Student: The target is toxin ParE1/3/4 from Pseudomonadota.

Target sequence: MILLSPDAVEDVERLRLFLDQHSPVAAQRALASIWRAIERLEEFPDLGMQTEDAELRQIVVRFGASGYIVRYAVLAEARDILITRTAARPARRTSERSQ

Starting binder sequence: SYSEVVSKLKKLFVPIYKRKLKNKKLDQKTLKELKKDLKKAFKKFKKENPGFSEKDMEKAFKTLSPSIILQFELKIASQ

Backbone model:
């Protein structure tokens, strides 16, 4: 099962409101992409890259030139996925972000 | 314990959520019905589980319900 923390719920709602102000169509597409990526974690919990915290993984969901980070933990009970935080990133080349 | 409360409440809420997903049209009306069904189920859960702490049951509801509601909203957007 997918669980979102209170912080993650707030993060996604903030993104929705921001995108709706600019383009409702783009907001709908971005939210759909984010949700599909989160759903894949239920089948493939190890898809995300391990972070510096051994208990946390993350994936990057792309929409347009931007990326959206989904940070999660795999819980022992029923392999539930706990989404702990999400965050948008500025549009930038991937190589400028590494290291 | 709190984790037991969360586990039991989750087991109650998952079938409600899955039944709503089977509707032919997922929209704001079905979302309002989902919210109502979760609240009704939580009231019944409290009555049937007098051994659990009221604070724990309220905390579990305030954690699980917004998560399930947001997931349904995201499902609407993904159609």
């Amino acid at each position: 099962m997918i669980l979102l923390s209170p912080d993650a719920v707030e993060d996604v709602e903030r993104l929705r409101l921001f995108l709706d102000q600019h383009s409702p169509v783009a907001a709908q597409r971005a939210l759909a992409s984010i949700w599909r990526a989160i759903e894949r974690l239920e089948e493939f919990p190890d898809l995300g890259m391990q972070t510096e915290d051994a208990e946390l993984r993350q994936i990057v969901v792309r929409f347009g030139a931007s990326g959206y980070i989904v940070r999660y933990a795999v819980l022992a009970e029923a392999r539930d996925i706990l989404i702990t935080r999400t965050a948008a990133r500025p549009a930038r080349r991937t190589s400028e972000r590494s290291q | 314990s709190y984790s037991e409360v969360v586990s039991k409440l989750k087991k109650l809420f998952v079938p409600i959520y899955k039944r709503k997903l089977k509707n032919k049209k997922l929209d704001q009306k079905t979302l309002k019905e989902l919210k109502k069904d979760l609240k009704k189920a939580f009231k019944k859960f409290k009555k049937e589980n007098p051994g659990f702490s009221e604070k724990d049951m309220e905390k579990a509801f305030k954690t699980l319900s917004p998560s399930i509601i947001l997931q349904f909203e995201l499902k609407i957007a993904s159609q």

All structures and outcomes here are computed predictions, with no binding measurements behind them.

The binder's Glu73 sits near the like-charged target Glu13. What does Glu73Arg do?

Tutor: It is predicted to diminish binding. Arg73 forms a salt bridge with Glu13, and binder Ala77 gains a backbone hydrogen bond to target Gln28, so the contacts don't explain the loss. The starting design remains the running best.

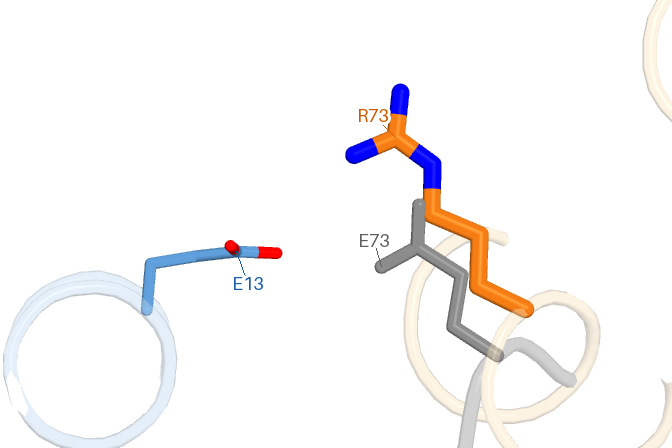
Glu73Arg beside target Glu13, with the old side chain gray, the new one orange and target residues blue. Each close-up shows one of several predicted models, with close polar atoms joined by dashes; the text follows the consensus of the predictions, so the two can differ.

Student: What about Val14Ile, Gln71Lys and Lys75Leu together? Val14 touches target Met1, and Lys75 pairs with target Glu39. Gln71 hydrogen-bonds to the backbone of target Ile2 and lies against Ile2, Leu4 and Trp35.

Tutor: Predicted binding diminishes sharply, and the binder cannot be placed reliably. A charge among hydrophobic residues and a lost salt bridge could both contribute.

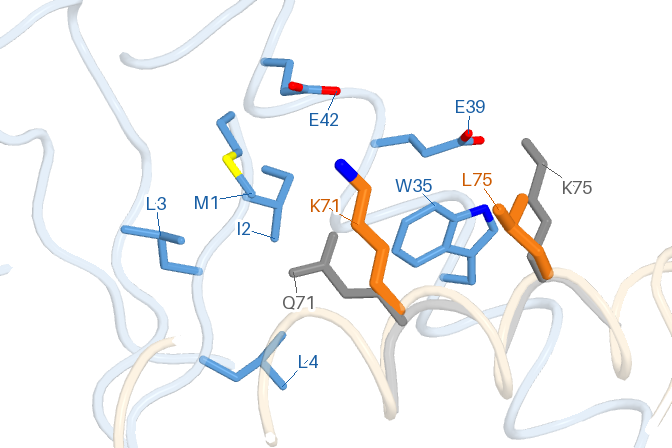
Gln71Lys and Lys75Leu with target Ile2, Leu4, Trp35 and Glu39.

Student: And Lys75Arg alone, keeping the positive charge opposite target Glu39?

Tutor: This is predicted to boost binding and becomes the running best. Arg75 keeps the salt bridge and also rests against target Trp35, perhaps because its flat guanidinium group suits an aromatic ring.

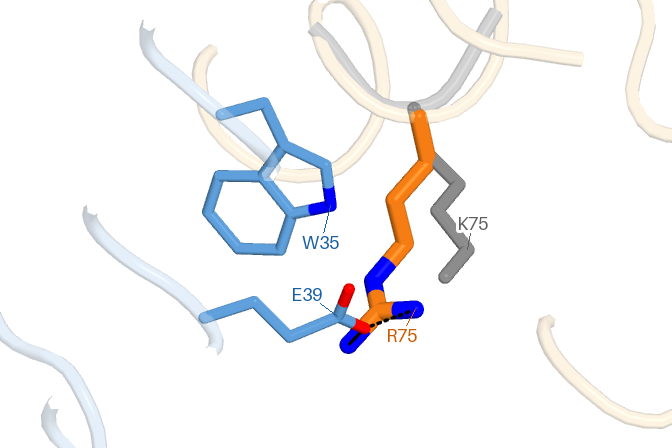
Lys75Arg with target Trp35 and Glu39.

Student: Binder Lys10 now touches target Met1 and Leu3 and forms salt bridges with target Glu77 and Asp80. How does Lys10Arg fare?

Tutor: It greatly diminishes predicted binding. Arginine retains every partner but Glu77. Its bulkier tip may fit poorly, though the contacts hardly account for so large a drop.

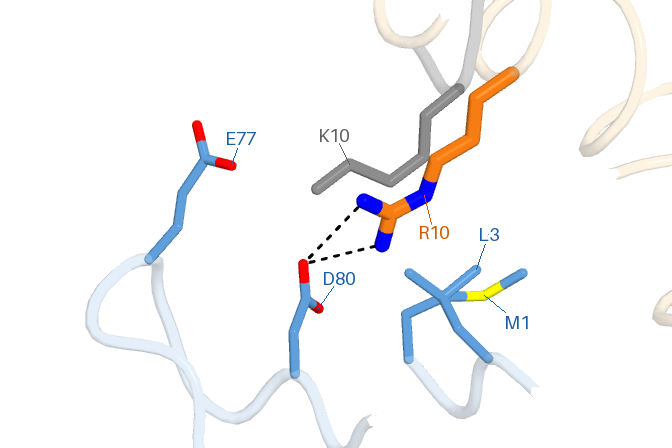
Lys10Arg with target Met1, Leu3, Glu77 and Asp80.

Student: With Arg75 in place, binder Glu73 is still near target Glu13. What does Glu73Arg do here?

Tutor: Again it is predicted to diminish binding. This time Arg73 finds no lasting partner, so removing the apparent repulsion seems insufficient to help.

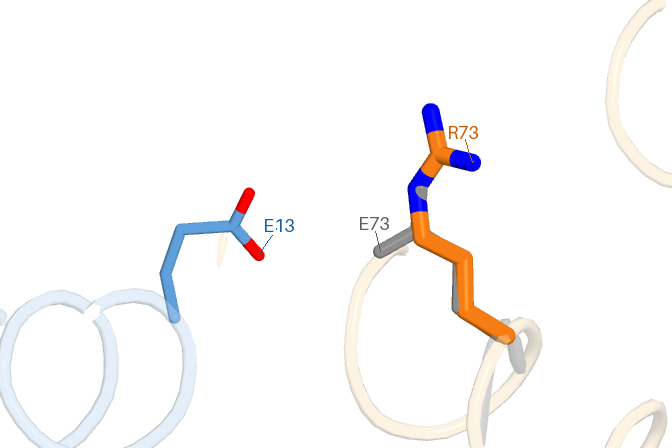
Glu73Arg near target Glu13.

Student: Consider Ser7Thr, Leu70Met and Arg75Lys. Ser7 grazes target Glu77, Leu70 rests on target Val9 and Val12, and Arg75 meets target Trp35 and Glu39.

Tutor: Predicted binding is about unchanged, so the running best stays. Thr7 has no stable contact, Met70 additionally reaches target Leu4 and Glu13, and Lys75 keeps both partners. Touching Trp35 is therefore not unique to arginine, and the mutations may offset one another.

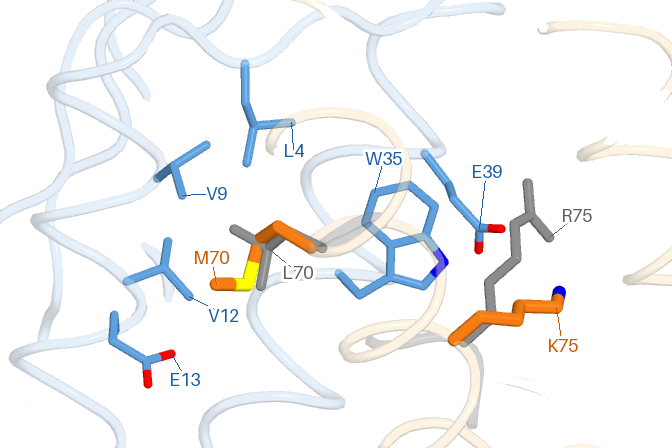
Leu70Met and Arg75Lys with target Leu4, Val9, Val12, Glu13, Trp35 and Glu39.

Student: What of Lys10Gln, Arg75Lys and Ser78Asn? Lys10 pairs with target Glu77 and Asp80, Arg75 meets target Trp35 and Glu39, and Ser78 touches target Ala32.

Tutor: The variant is predicted to diminish binding greatly, with no dependable arrangement of the chains. Losing the charge at position 10 may matter, but that change is not isolated.

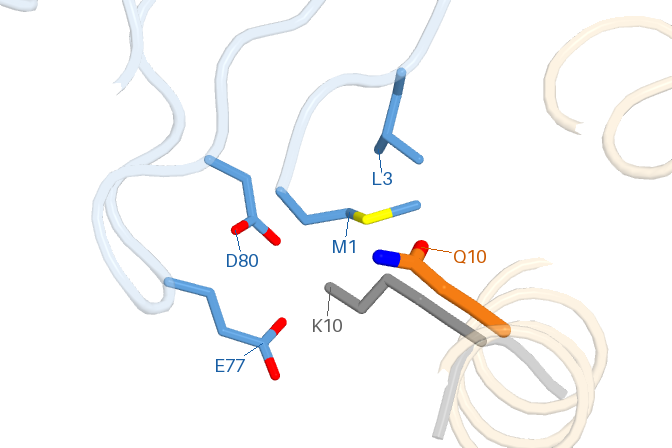
Lys10Gln with target Met1, Leu3, Glu77 and Asp80.

Student: And Ser7Asn, Leu70Phe and Gln71Arg? Ser7 brushes target Glu77, Leu70 covers target Val9 and Val12, and Gln71 contacts target Ile2, Leu4 and Trp35.

Tutor: Modelled binding diminishes steeply, and the binder's placement is uncertain. The larger side chains may crowd this hydrophobic surface, with arginine also bringing an unsuitable charge.

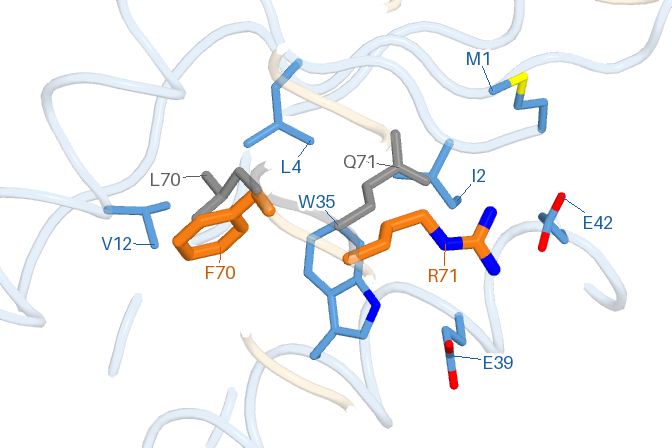
Gln71Arg and Leu70Phe with target Ile2, Leu4, Val12 and Trp35.

Student: What does Lys10Asn do alone, replacing the charge facing target Glu77 and Asp80?

Tutor: It is predicted to diminish binding. Asn10 only skims target Met1, without either salt bridge or the contact with target Leu3. Since arginine fares worse still, lysine's shape probably matters alongside its charge.

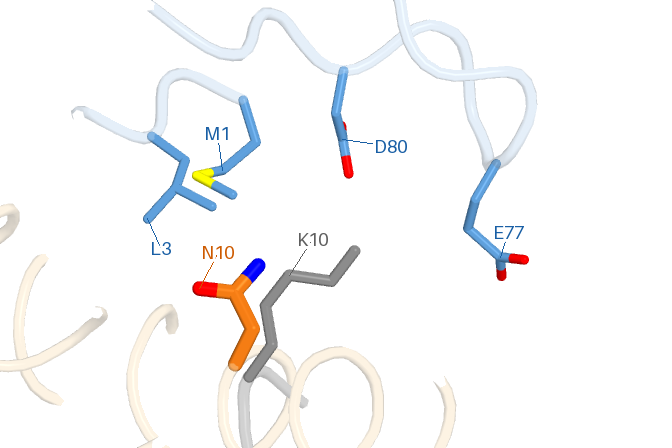
Lys10Asn with target Met1, Leu3, Glu77 and Asp80.

Student: How about Gln71Leu? The glutamine hydrogen-bonds to the target backbone at Ile2 and touches Ile2, Leu4 and Trp35.

Tutor: Predicted binding gets a boost, and Leu71 joins Arg75 in the running best. Leucine lies against Ile2 and Leu4, suggesting that a hydrophobic fit outweighs the hydrogen bond. Elsewhere, binder Tyr17 gains contact with target Met1, and binder Ala77 with target Gln28 and Leu31. Meanwhile, binder Lys10 leaves Met1, and Arg75 loses its salt bridge.

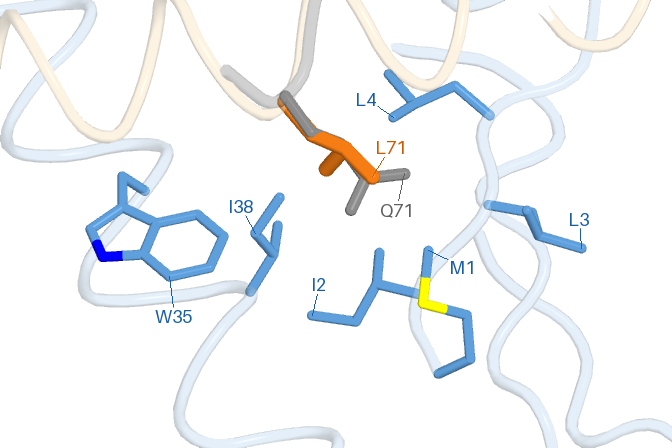
Gln71Leu with target Ile2, Leu4, Trp35 and Ile38.

Student: Take Tyr17Phe, Leu70Gln and Leu74Arg. Tyr17 touches target Met1, Leu70 target Val9 and Val12, and Leu74 target Leu31 and Trp35.

Tutor: Together they are predicted to diminish binding severely, leaving no trustworthy complex. A likely cause is that polar and charged groups replace leucines facing nonpolar side chains.

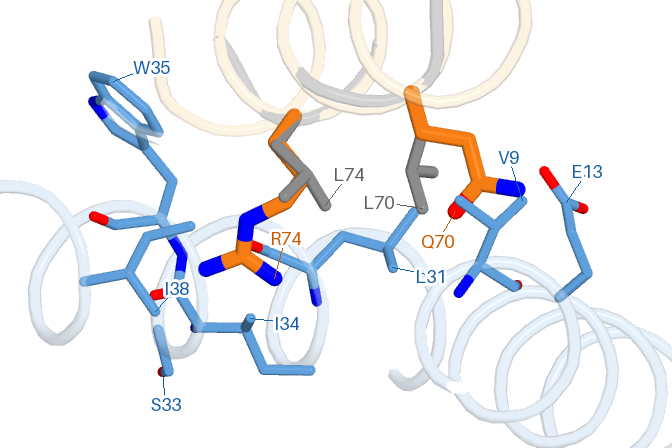
Leu74Arg and Leu70Gln, overlaid on the earlier design's pose, with target Val9, Glu13, Leu31 and Trp35.

Student: What about Pro15Ala, Pro66Ala and Ser78Ala? Pro15 has no regular target partner, and Pro66 grazes target Val9. Ser78 now touches target Ala32 and Trp35, and its backbone hydrogen-bonds to target Arg36.

Tutor: This variant is predicted to boost binding, and all three mutations enter the running best. Their contacts stay the same, while binder Ala77 gains target Ala32. Alanine favors helices more than proline or serine does, so steadier binder helices may be responsible, though no single mutation can take the credit.

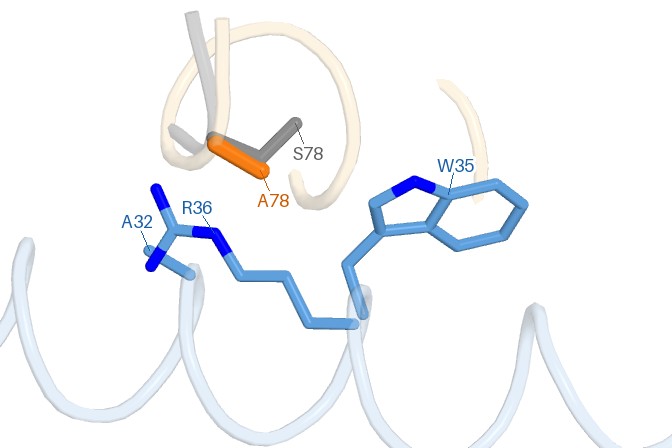
Ser78Ala with target Ala32, Trp35 and Arg36.

Student: Binder Ala77 sits against target Leu31 and Ala32, with a backbone hydrogen bond to target Gln28. What follows from Ala77Val?

Tutor: Computed binding diminishes. Val77 touches Gln28 and Ala32 but loses Leu31 and the hydrogen bond, although binder Leu71 gains target Trp35. The branched side chain may prevent a close approach.

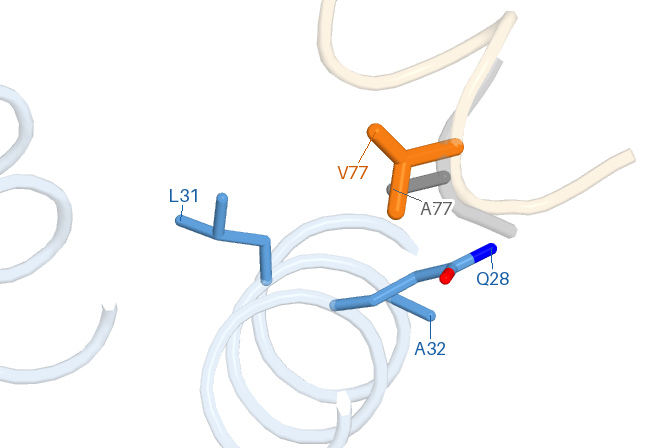
Ala77Val with target Gln28, Leu31 and Ala32.

Student: And Lys10Leu, Leu71Trp and Ala77Trp? Lys10 now contacts target Leu3 and Asp80, Leu71 target Ile2 and Leu4, and Ala77 target Gln28, Leu31 and Ala32.

Tutor: They greatly diminish predicted binding, and no reliable docking emerges. The tryptophans may be too bulky, and leucine cannot form a salt bridge.

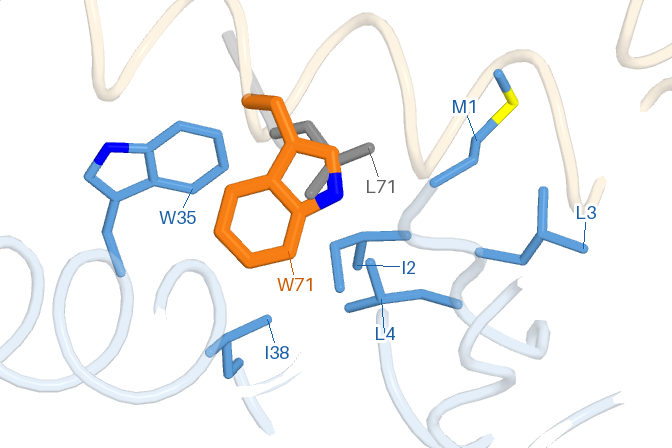
Leu71Trp with target Ile2, Leu4, Trp35 and Ile38.

Student: Binder Ser67 touches target Leu4 and hydrogen-bonds to its backbone. How does Ser67Phe compare?

Tutor: It is predicted to diminish binding. Phe67 touches target Leu3 and Leu4 but lacks the hydrogen bond. Binder Lys10 also loses target Leu3 and Asp80, and binder Leu71 loses target Ile2, as though the ring pushes its neighbors off the strand.

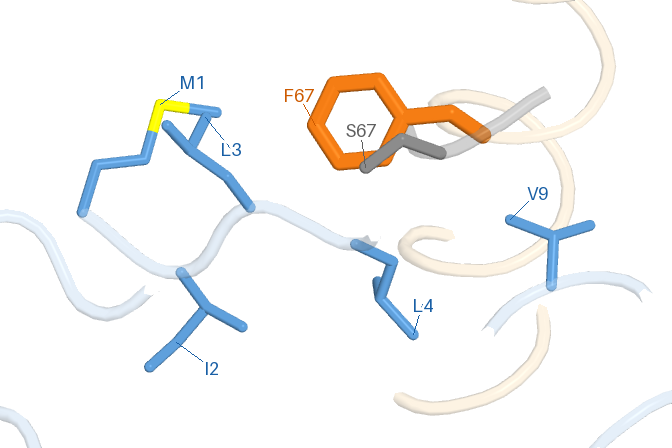
Ser67Phe with target Ile2, Leu3 and Leu4.

Student: What about Ser67Ala, Leu71Thr and Arg75Gln? Ser67 hydrogen-bonds to target Leu4, Leu71 covers target Ile2 and Leu4, and Arg75 leans on target Trp35.

Tutor: Binding is expected to diminish sharply, and the bound arrangement is unresolved. Giving up serine's hydroxyl and some hydrophobic surface at once may leave too little to anchor the helix.

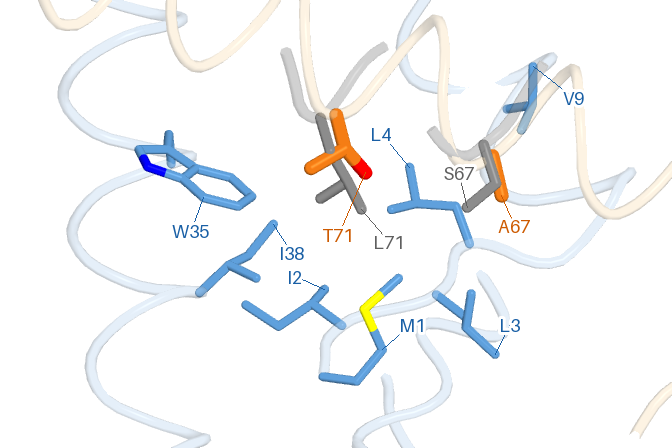
Leu71Thr and Ser67Ala with target Ile2, Leu4 and Trp35.

Student: And Leu71Ile alone, where leucine meets target Ile2 and Leu4?

Tutor: Predicted binding holds roughly level, so the running best keeps leucine. Ile71 retains both partners and adds target Trp35. Either hydrophobic side chain of this size seems to fit.

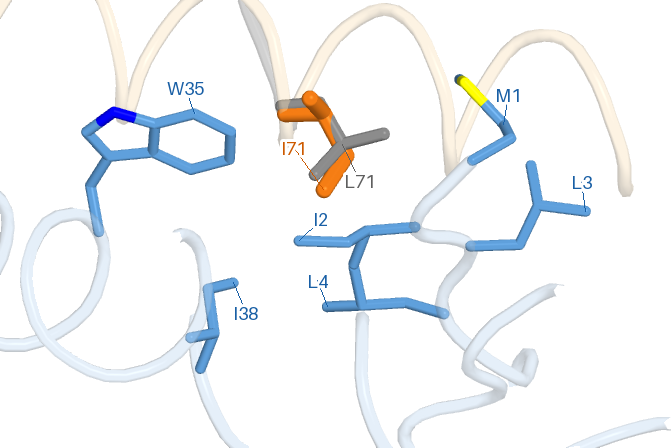
Leu71Ile with target Ile2, Leu4 and Trp35.

Student: Binder Ala78 touches target Ala32 and Trp35, with a backbone hydrogen bond to target Arg36. What does Ala78Ile do?

Tutor: It is predicted to diminish binding greatly. Ile78 keeps Ala32 and Trp35 but loses the hydrogen bond, and binder Ala77 parts from target Leu31 and Ala32. Extra bulk probably displaces the helix end, outweighing the contacts gained by binder Leu71 with target Trp35 and binder Arg75 with target Glu39.

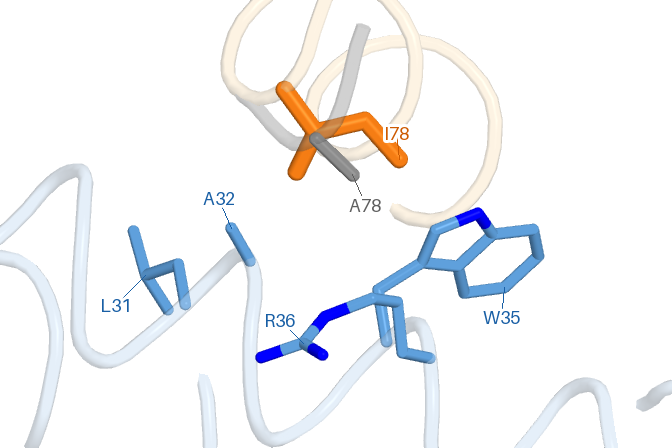
Ala78Ile with target Leu31, Ala32, Trp35 and Arg36.

Student: How do Ala66Leu, Glu73Trp and Leu74Asp fare? Ala66 brushes target Val9, Glu73 lies near target Glu13, and Leu74 rests on target Leu31 and Trp35.

Tutor: Predicted binding diminishes steeply, with no convincing placement of the binder. Burying aspartate against hydrophobic residues is a plausible cause, though the other mutations may contribute.

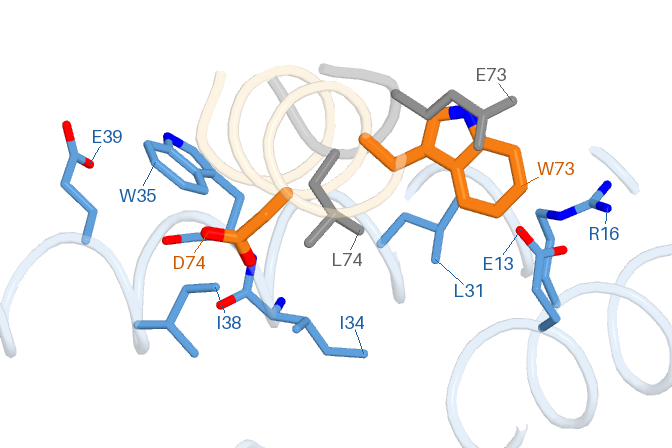
Leu74Asp and Glu73Trp, overlaid on the earlier design's pose, with target Glu13, Arg16, Leu31 and Trp35.

Student: Which design is best overall?

Tutor: The one carrying Pro15Ala, Pro66Ala, Gln71Leu, Lys75Arg and Ser78Ala. Together these are predicted to boost binding greatly over the start, with a confidently modelled interface.

Final binder sequence: SYSEVVSKLKKLFVAIYKRKLKNKKLDQKTLKELKKDLKKAFKKFKKENPGFSEKDMEKAFKTLSASIILLFELRIAAQ

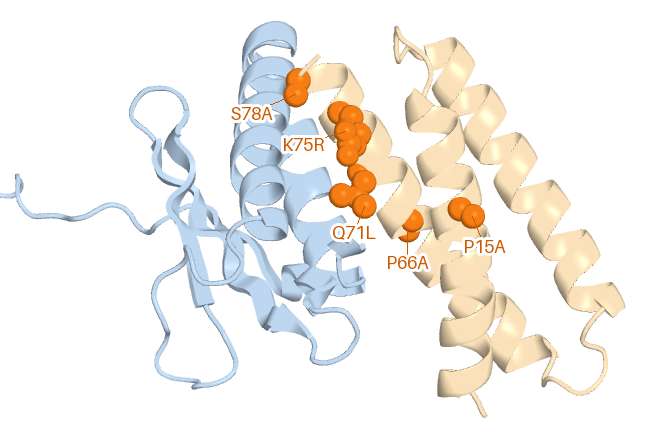
The final complex, with the target pale blue, the binder pale orange and side chains that differ from the start as orange spheres.

Student: What does this target want from a binder?

Tutor: The predictions favor a hydrophobic face on the binder's third helix: Leu70 against target Val9 and Val12, leucine or isoleucine at 71 against target Ile2 and Leu4, and Leu74 against target Leu31 and Trp35, with Arg75 also meeting Trp35. Small side chains are favored on either side, where Ser67 hydrogen-bonds to the backbone of target Leu4, and Ala77 and Ala78 sit close to target Ala32. On the first helix, Lys10 pairs with target Asp80, while Val14 and Tyr17 cover target Met1.

The predictions argue against bulk at binder positions 67, 77 and 78, against replacing Lys10, and against arginine at 73, however inviting target Glu13 looks. Polar or charged replacements at 70, 71 and 74 also look unfavorable, though that evidence comes mostly from combined mutations.